# Side-chain changes in a minibinder against a bacterial pyridoxamine 5'-phosphate oxidase domain

A lone phenylalanine stood out among the mostly aliphatic and polar strand residues of the binding site. The target was a bacterial pyridoxamine 5'-phosphate oxidase N-terminal domain-containing protein, and the binder was a 64-residue miniprotein.

Target sequence: MAKVAEEVIHFFKKQGFAIVATLNSGGSIHTACKGILKITPEGQVYLVDLYMGRTYQNLRKNGVISIAAADEHTFSGFSLEGKASMIPRDKLEPEILKAWDVLIVSRLTSRLLKNIREEKGHPAHPEALLPSPKYMIMMEVKDVIDLTPKHLKQSV

Starting binder: DDDDVVNVSKLTEEEQRVYLRAALWITILRRQARAGFISEPDVEKAIKDNPSIKAAIKLLERLQ

Predicted structure:
Amino acid sequence: MAKVAEEVIHFFKKQGFAIVATLNSGGSIHTACKGILKITPEGQVYLVDLYMGRTYQNLRKNGVISIAAADEHTFSGFSLEGKASMIPRDKLEPEILKAWDVLIVSRLTSRLLKNIREEKGHPAHPEALLPSPKYMIMMEVKDVIDLTPKHLKQSV
Amino acid sequence: DDDDVVNVSKLTEEEQRVYLRAALWITILRRQARAGFISEPDVEKAIKDNPSIKAAIKLLERLQ
């Protein structure tokens, strides 16, 4: 596992969600927006996944995964990449389960505020409205990549 | 499943990560351009100057 610098952890925490990419059997990518529960400095990423949809099915066949986000104001962008596995709910540590409950409530509150203040389309984030998921996606990070376009980078 | 023709079975796991990294990042950049946060020339320059995307393009060229 690759270590993840504090500034990268903070970047992803500030975004709250990431675009998650996995490989379809035909070789195209599948993308989905997933909530980020936790990123450790040692290179573990916990992602919320409620649906056992295409991301879940792809990861069962091929654990190769990437997550990425970009800040719309600074244009900073990072990807975390590696190998994912699914951890059953009954194998999750109590601290992770508690963090999950906090994240779901926080997401619902943030969606309400965003709907009031913004007219742009936003991704559907139904995790706050559904039963607790039976598993969590855990990625072991292999690489941390700064994708920020240099010509767009904002200096302090 | 999607109609794409990329044969990932011919890529190593690391090469699959390079491909996935590049494809995801291009997707994100194009979303930002459609939303008006950056211009299409900005997207083109970000793609052109990115070593990871260059590597992924070379991988795809070998598979065609």

All structures and binding outcomes here were computed, and none was measured in an assay. The binder's first helix lay across the target's strands, a following loop reached target E72 and F75, and the second helix met target P149, H151 and L152. Each round changed binder residues in the reference, meaning the best design so far.

## Round 1: L24->Y + F37->N

L24->Y + F37->N was predicted to weaken binding greatly. Binder L24, on the first helix, had packed against target I19, A21, S66, I67 and A68, while loop residue F37 had rested on target E72. The variant could not be placed reliably. Tyrosine may have crowded the strands, or asparagine may have offered too little packing surface.

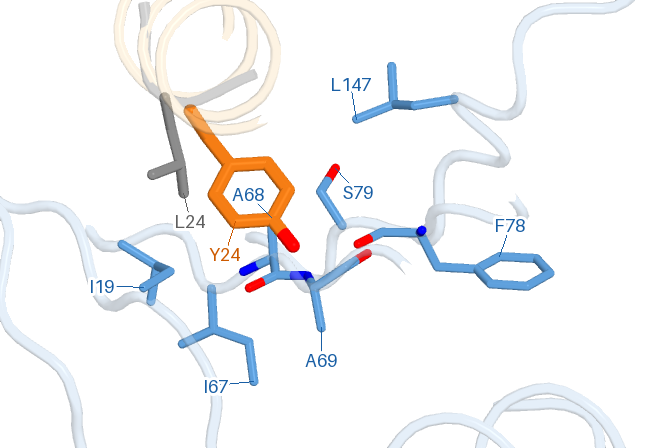
L24->Y near target I19, I67 and A68, with the variant laid onto the earlier pose (old side chain gray, new one orange, target residues blue). Dashes in these pictures mark polar contacts in a single prediction; the text counts only contacts that most of the models share.

## Round 2: Y19->S + A46->F

For Y19->S + A46->F, the predicted verdict was a large loss. Binder Y19, on the first helix, had covered target L23 and I29 and hydrogen-bonded to the G27 backbone, a reach that serine lacks. Binder A46, on the second helix, had sat against target P149, where phenylalanine may have been too bulky. No dependable pose emerged.

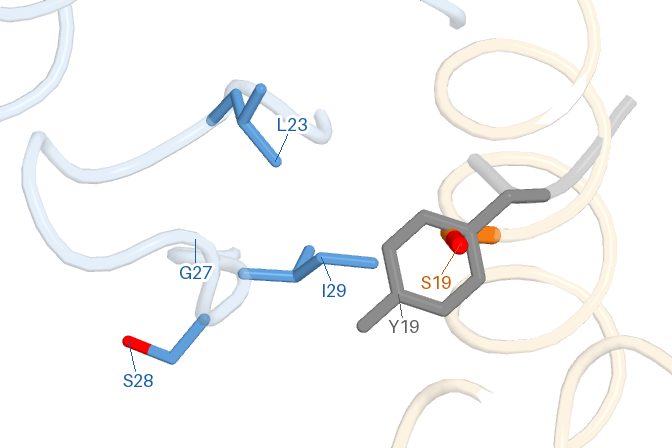
Y19->S beside target L23, G27, S28 and I29.

## Round 3: L24->A + Q32->M + I38->M

Under L24->A + Q32->M + I38->M, the modelled interface became neither appreciably stronger nor weaker. Binder A24 only grazed target I19, A21 and A68. On the first helix, M32 packed against target E72 and F75, which glutamine had merely brushed, and loop residue M38 kept isoleucine's contacts with target F75 and L152. Added packing may have offset the smaller side chain at 24.

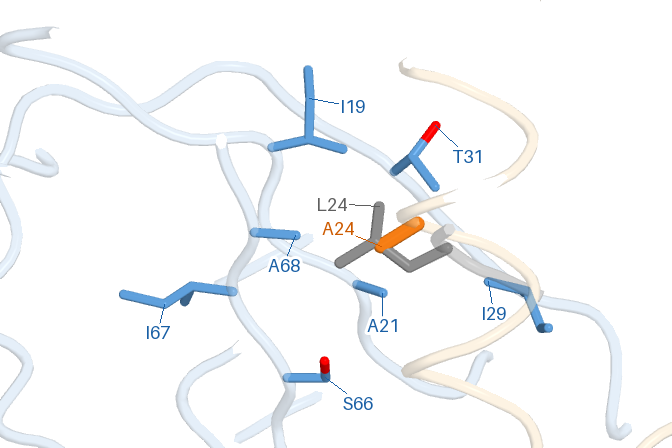
L24->A facing target I19, A21, S66 and A68.

## Round 4: Q16->N + L24->A

Following Q16->N + L24->A, the binder was predicted to bind much more weakly, and its position became uncertain. Binder Q16, on the first helix, had touched target L23 and V64 and hydrogen-bonded to N62. Asparagine is one methylene shorter and may have fallen short, although L24->A also lacked the methionines that accompanied it in round 3.

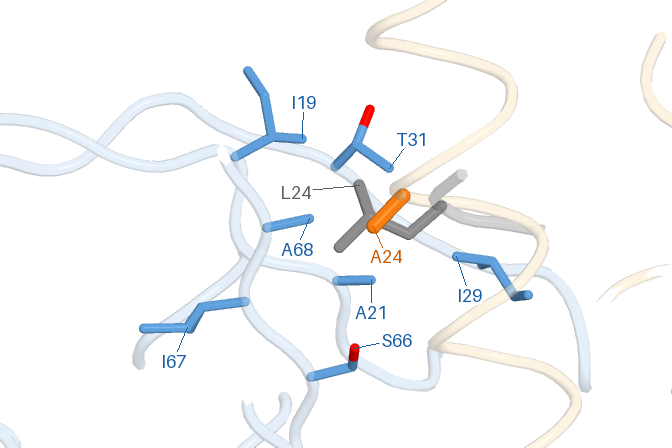
L24->A with target I19, A21, I67 and A68.

## Round 5: L24->F + D42->Q + A46->V

Against the reference, the L24->F + D42->Q + A46->V variant lost heavily on predicted affinity. Binder D42, on the second helix, had hydrogen-bonded to target H151 and packed on L152. Glutamine removed its charge, while the other changes added bulk against the target's strands and P149. Without a trustworthy pose, the cause remained open.

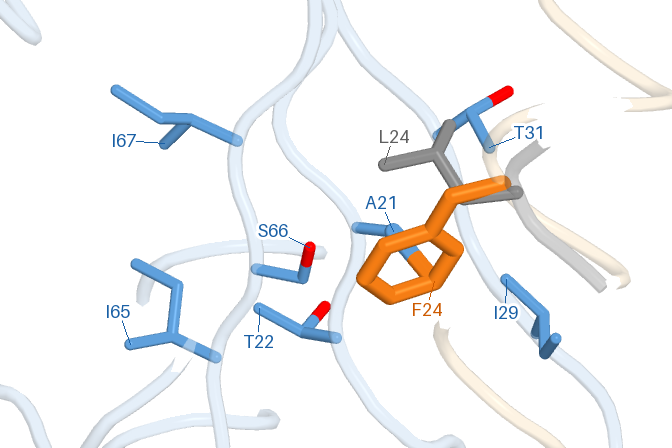
L24->F near target A21, I29, S66 and I67.

## Round 6: V18->I + A23->G

V18->I + A23->G strengthened predicted binding, and this variant became the reference. Both positions lay on the first helix. Residue 18 had no steady target contact before or after, and G23 only skimmed target I29, on which alanine had packed. Binder V8 gained contact with target L23, while D42 lost a hydrogen bond to target H151. These contacts did not clearly explain the gain.

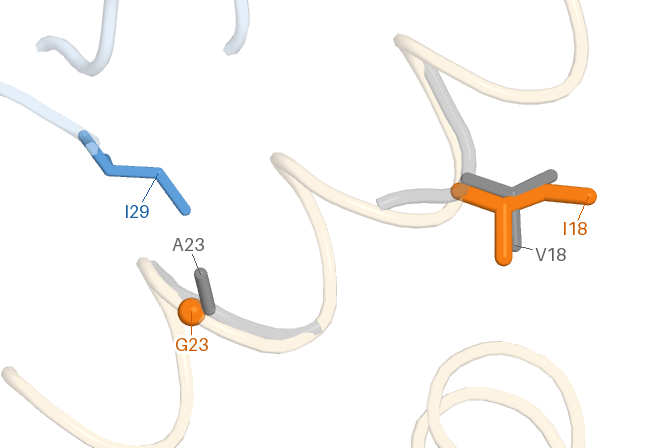
A23->G and V18->I, shown with target I29.

## Round 7: L24->A + L29->Y

The computed verdict on L24->A + L29->Y was neutral. Alanine again gave up most of leucine's packing, and binder position 29, on the first helix, had no steady target contact with either side chain. Binder W25 gained packing on target A68 and a hydrogen bond to S79, possibly compensating.

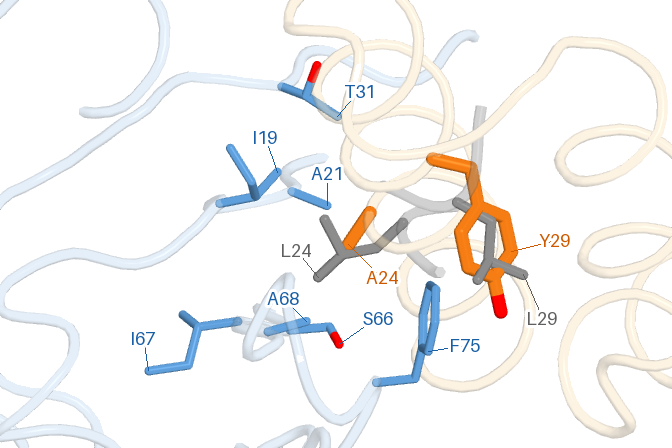
L24->A and L29->Y with target I19, A21, A68 and F75.

## Round 8: D1->N + Y19->M + W25->V

Under D1->N + Y19->M + W25->V, the predicted interface became far weaker. The binder's first residue stayed clear of the target. M19 kept target I29 but lost L23 and the hydrogen bond to G27. On the first helix, W25 had spanned target A70, G77 and L147, whereas valine scarcely reached L147. Losing both aromatic rings probably left too little surface buried.

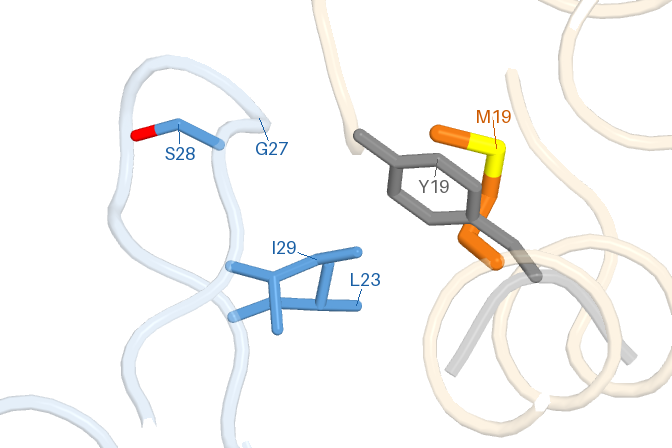
Y19->M beside target L23, G27 and I29.

## Round 9: L29->E + F37->S

Following L29->E + F37->S, the binder was expected to bind much more weakly and had no reliable placement. As in round 1, a small polar residue replaced the ring that had rested on target E72. Binder L29 had made no steady target contact, so glutamate might instead have disturbed the binder's own fold.

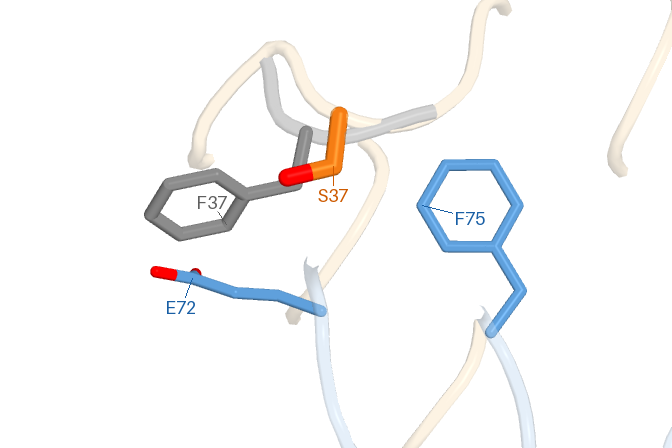
F37->S near target E72 and F75.

## Round 10: R21->F + W25->M

The R21->F + W25->M variant trailed the reference widely on predicted affinity, with no credible pose. Binder R21, on the first helix, had formed a salt bridge with target E81 and packed on I145 and L147. Phenylalanine cannot supply that charge, and methionine lacks the broad face of tryptophan.

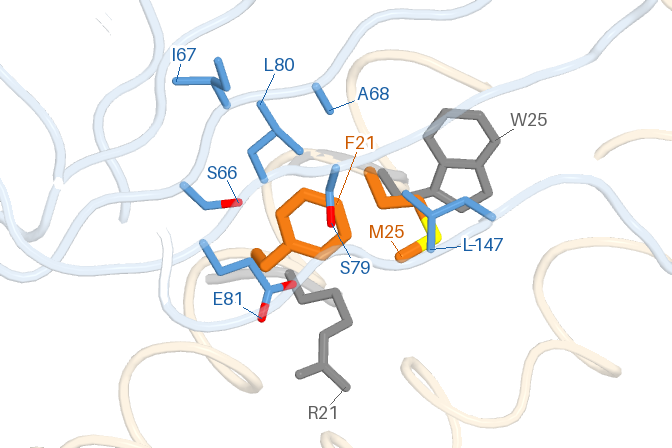
R21->F and W25->M near target S79, E81 and L147, with the variant laid onto the earlier pose.

## Round 11: I28->L + Q32->M

I28->L + Q32->M greatly weakened predicted binding. On the binder's first helix, L28 kept isoleucine's contacts with target I19 and A68 and added A69. M32 packed on target A70, rather than on E72 and F75 as in round 3. The contacts did not account for so large a loss.

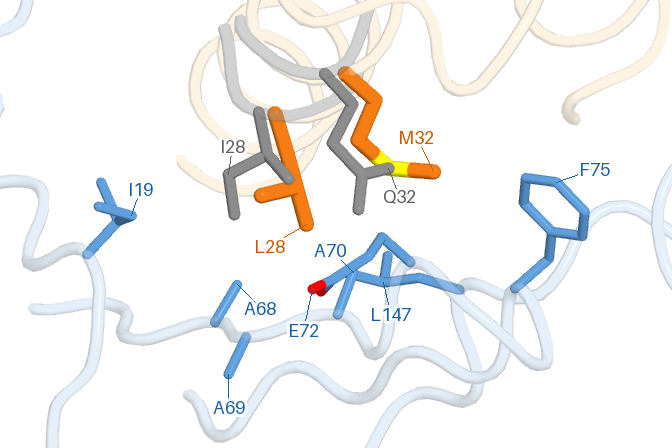
I28->L and Q32->M with target I19, A68, A69, A70 and F75.

## Round 12: R21->E + L24->I + A46->P

For R21->E + L24->I + A46->P, the modelled verdict was a large loss, and the pose was unresolved. Glutamate replaced the salt-bridge partner of target E81 with a like charge. Isoleucine altered the shape presented to the target's strands, and proline could have distorted the binder's second helix. Any of these might have contributed.

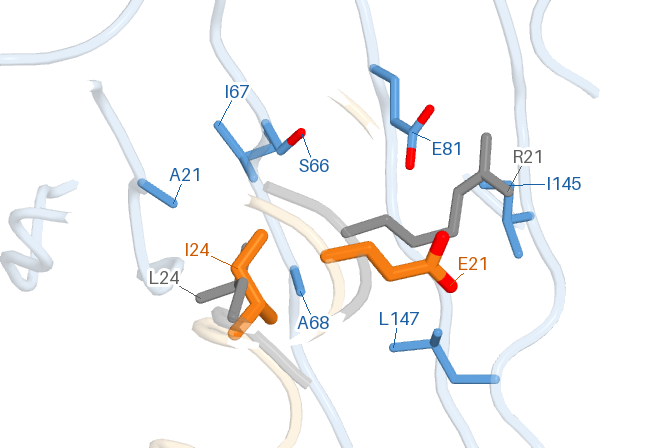
L24->I and R21->E near target A21, A68, E81 and I145.

## Round 13: R17->E + L29->A

Under R17->E + L29->A, the computed interface became much weaker, and the binder adopted a different pose. Binder R17, on the first helix, had packed on target E81, G82 and K142 and formed a salt bridge with D143. Neither E17 nor A29 made steady target contact. Repulsion from the target's acidic residues was a plausible cause.

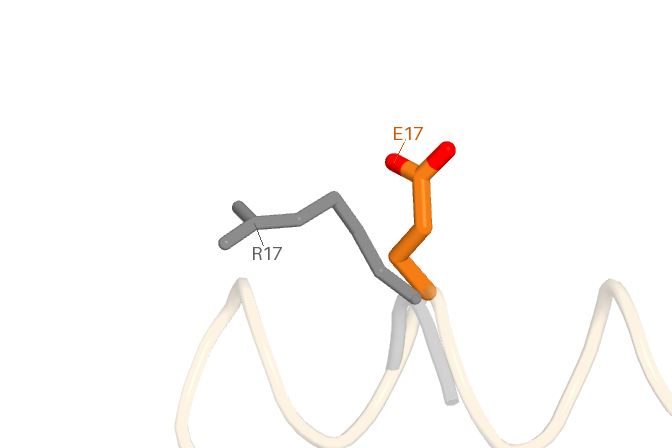
R17->E with the old binder laid onto the new pose, where no target residue was close enough to draw.

## Round 14: V5->N + E13->W + R17->M

Following V5->N + E13->W + R17->M, predicted binding was far weaker. Binder loop position 5 still only brushed target G26. On the first helix, W13 packed on target G82, K83 and K142 but lacked glutamate's salt bridge to K83. M17 touched target V64 and E81 but could not pair with D143. Nonpolar packing apparently did not replace these charge pairs.

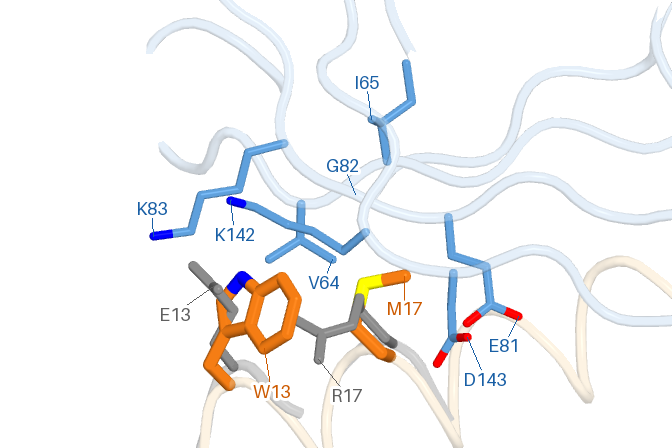
R17->M and E13->W among target V64, E81, K83, K142 and D143.

## Round 15: D3->E + Q32->M + I38->M

Against the reference, the D3->E + Q32->M + I38->M variant won on predicted affinity, and all three changes were carried forward. Binder E3, in the opening loop, just reached target G26. M32 packed on target F75, and M38 contacted both F75 and L152, whereas isoleucine in the reference had reached only F75. Binder D42 regained its hydrogen bond to target H151.

Flexible, nonpolar methionines plausibly suited this hydrophobic patch, but no change was isolated, and M32 had also been part of the loss in round 11.

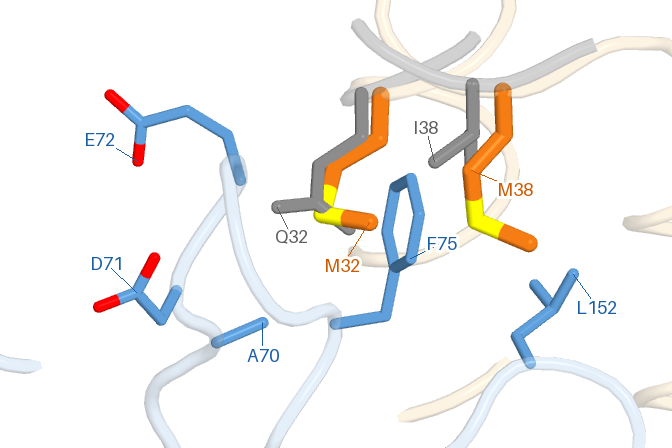
Q32->M and I38->M with target E72, F75 and L152.

## Round 16: L24->A + L29->Y

L24->A + L29->Y left predicted binding essentially unchanged from the new reference. As in round 7, binder A24 touched the strands only lightly and Y29 made no steady target contact. Binder W25 again gained target A68 and a hydrogen bond to S79, suggesting that a neighbor could adjust to the vacated space.

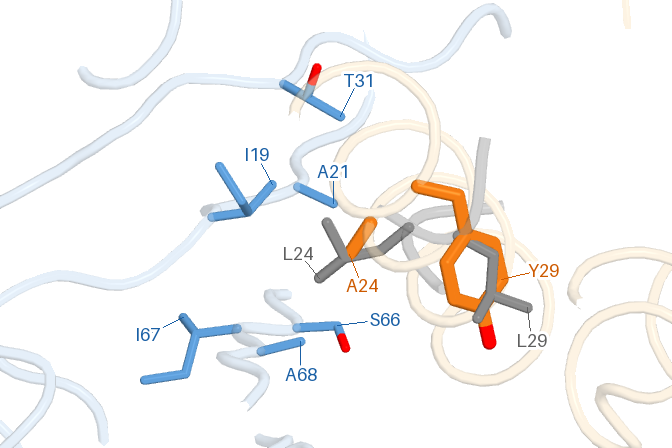
L24->A and L29->Y with target I19, A21, T31 and A68.

## Round 17: W25->F + M38->P + K45->S

The predicted verdict on W25->F + M38->P + K45->S was a large loss. Binder F25 only grazed target L147, losing the packing on A70 and G77 and the hydrogen bond to the L147 backbone, for which phenylalanine has no side-chain donor. P38 kept target F75 but lost L152. On the second helix, S45 gave up lysine's contact with target H151. These losses probably added up.

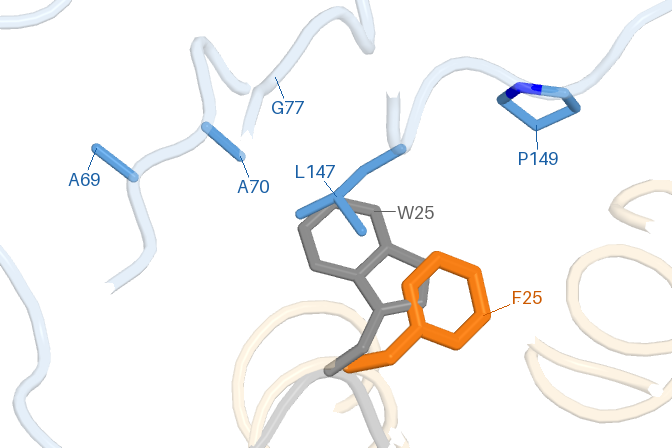
W25->F near target A70, G77 and L147.

## The final design and what the target favored

The best design came from round 15 and carried D3->E + V18->I + A23->G + Q32->M + I38->M. It was predicted to bind better than the start, with a confidently modelled interface.

Final binder: DDEDVVNVSKLTEEEQRIYLRAGLWITILRRMARAGFMSEPDVEKAIKDNPSIKAAIKLLERLQ

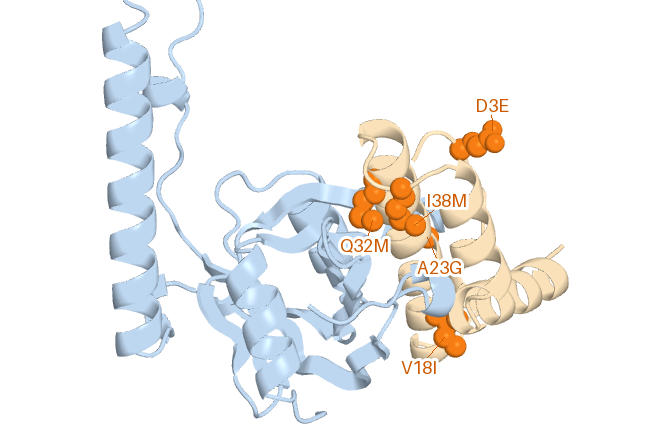
The whole final complex, with the target pale blue, the binder pale orange and side chains that differ from the start as orange spheres.

Because changes always came in groups, preferences at single positions remained inferences. The predictions favored a largely nonpolar first helix on the target's strands, with binder L20 on target A21, L23 and V64, and binder I28 on target I19 and A68. They favored binder Y19 and W25, whose rings combined packing with hydrogen bonds to the backbones of target G27 and L147. Position 24 accommodated leucine and, in some combinations, alanine.

Along the polar edge, the predictions favored binder E13, R17 and R21 opposite target K83, D143 and E81, respectively, with binder Q16 reaching target N62. Farther along, they favored methionines at binder 32 and 38 around target F75, binder F37 on target E72, binder D42 and K45 at target H151, and a small alanine at binder 46 against target P149.

The predictions disfavored variants that removed the salt bridges, replaced binder Y19, W25 or F37, put an aromatic or beta-branched side chain at 24, or enlarged the residue at 46.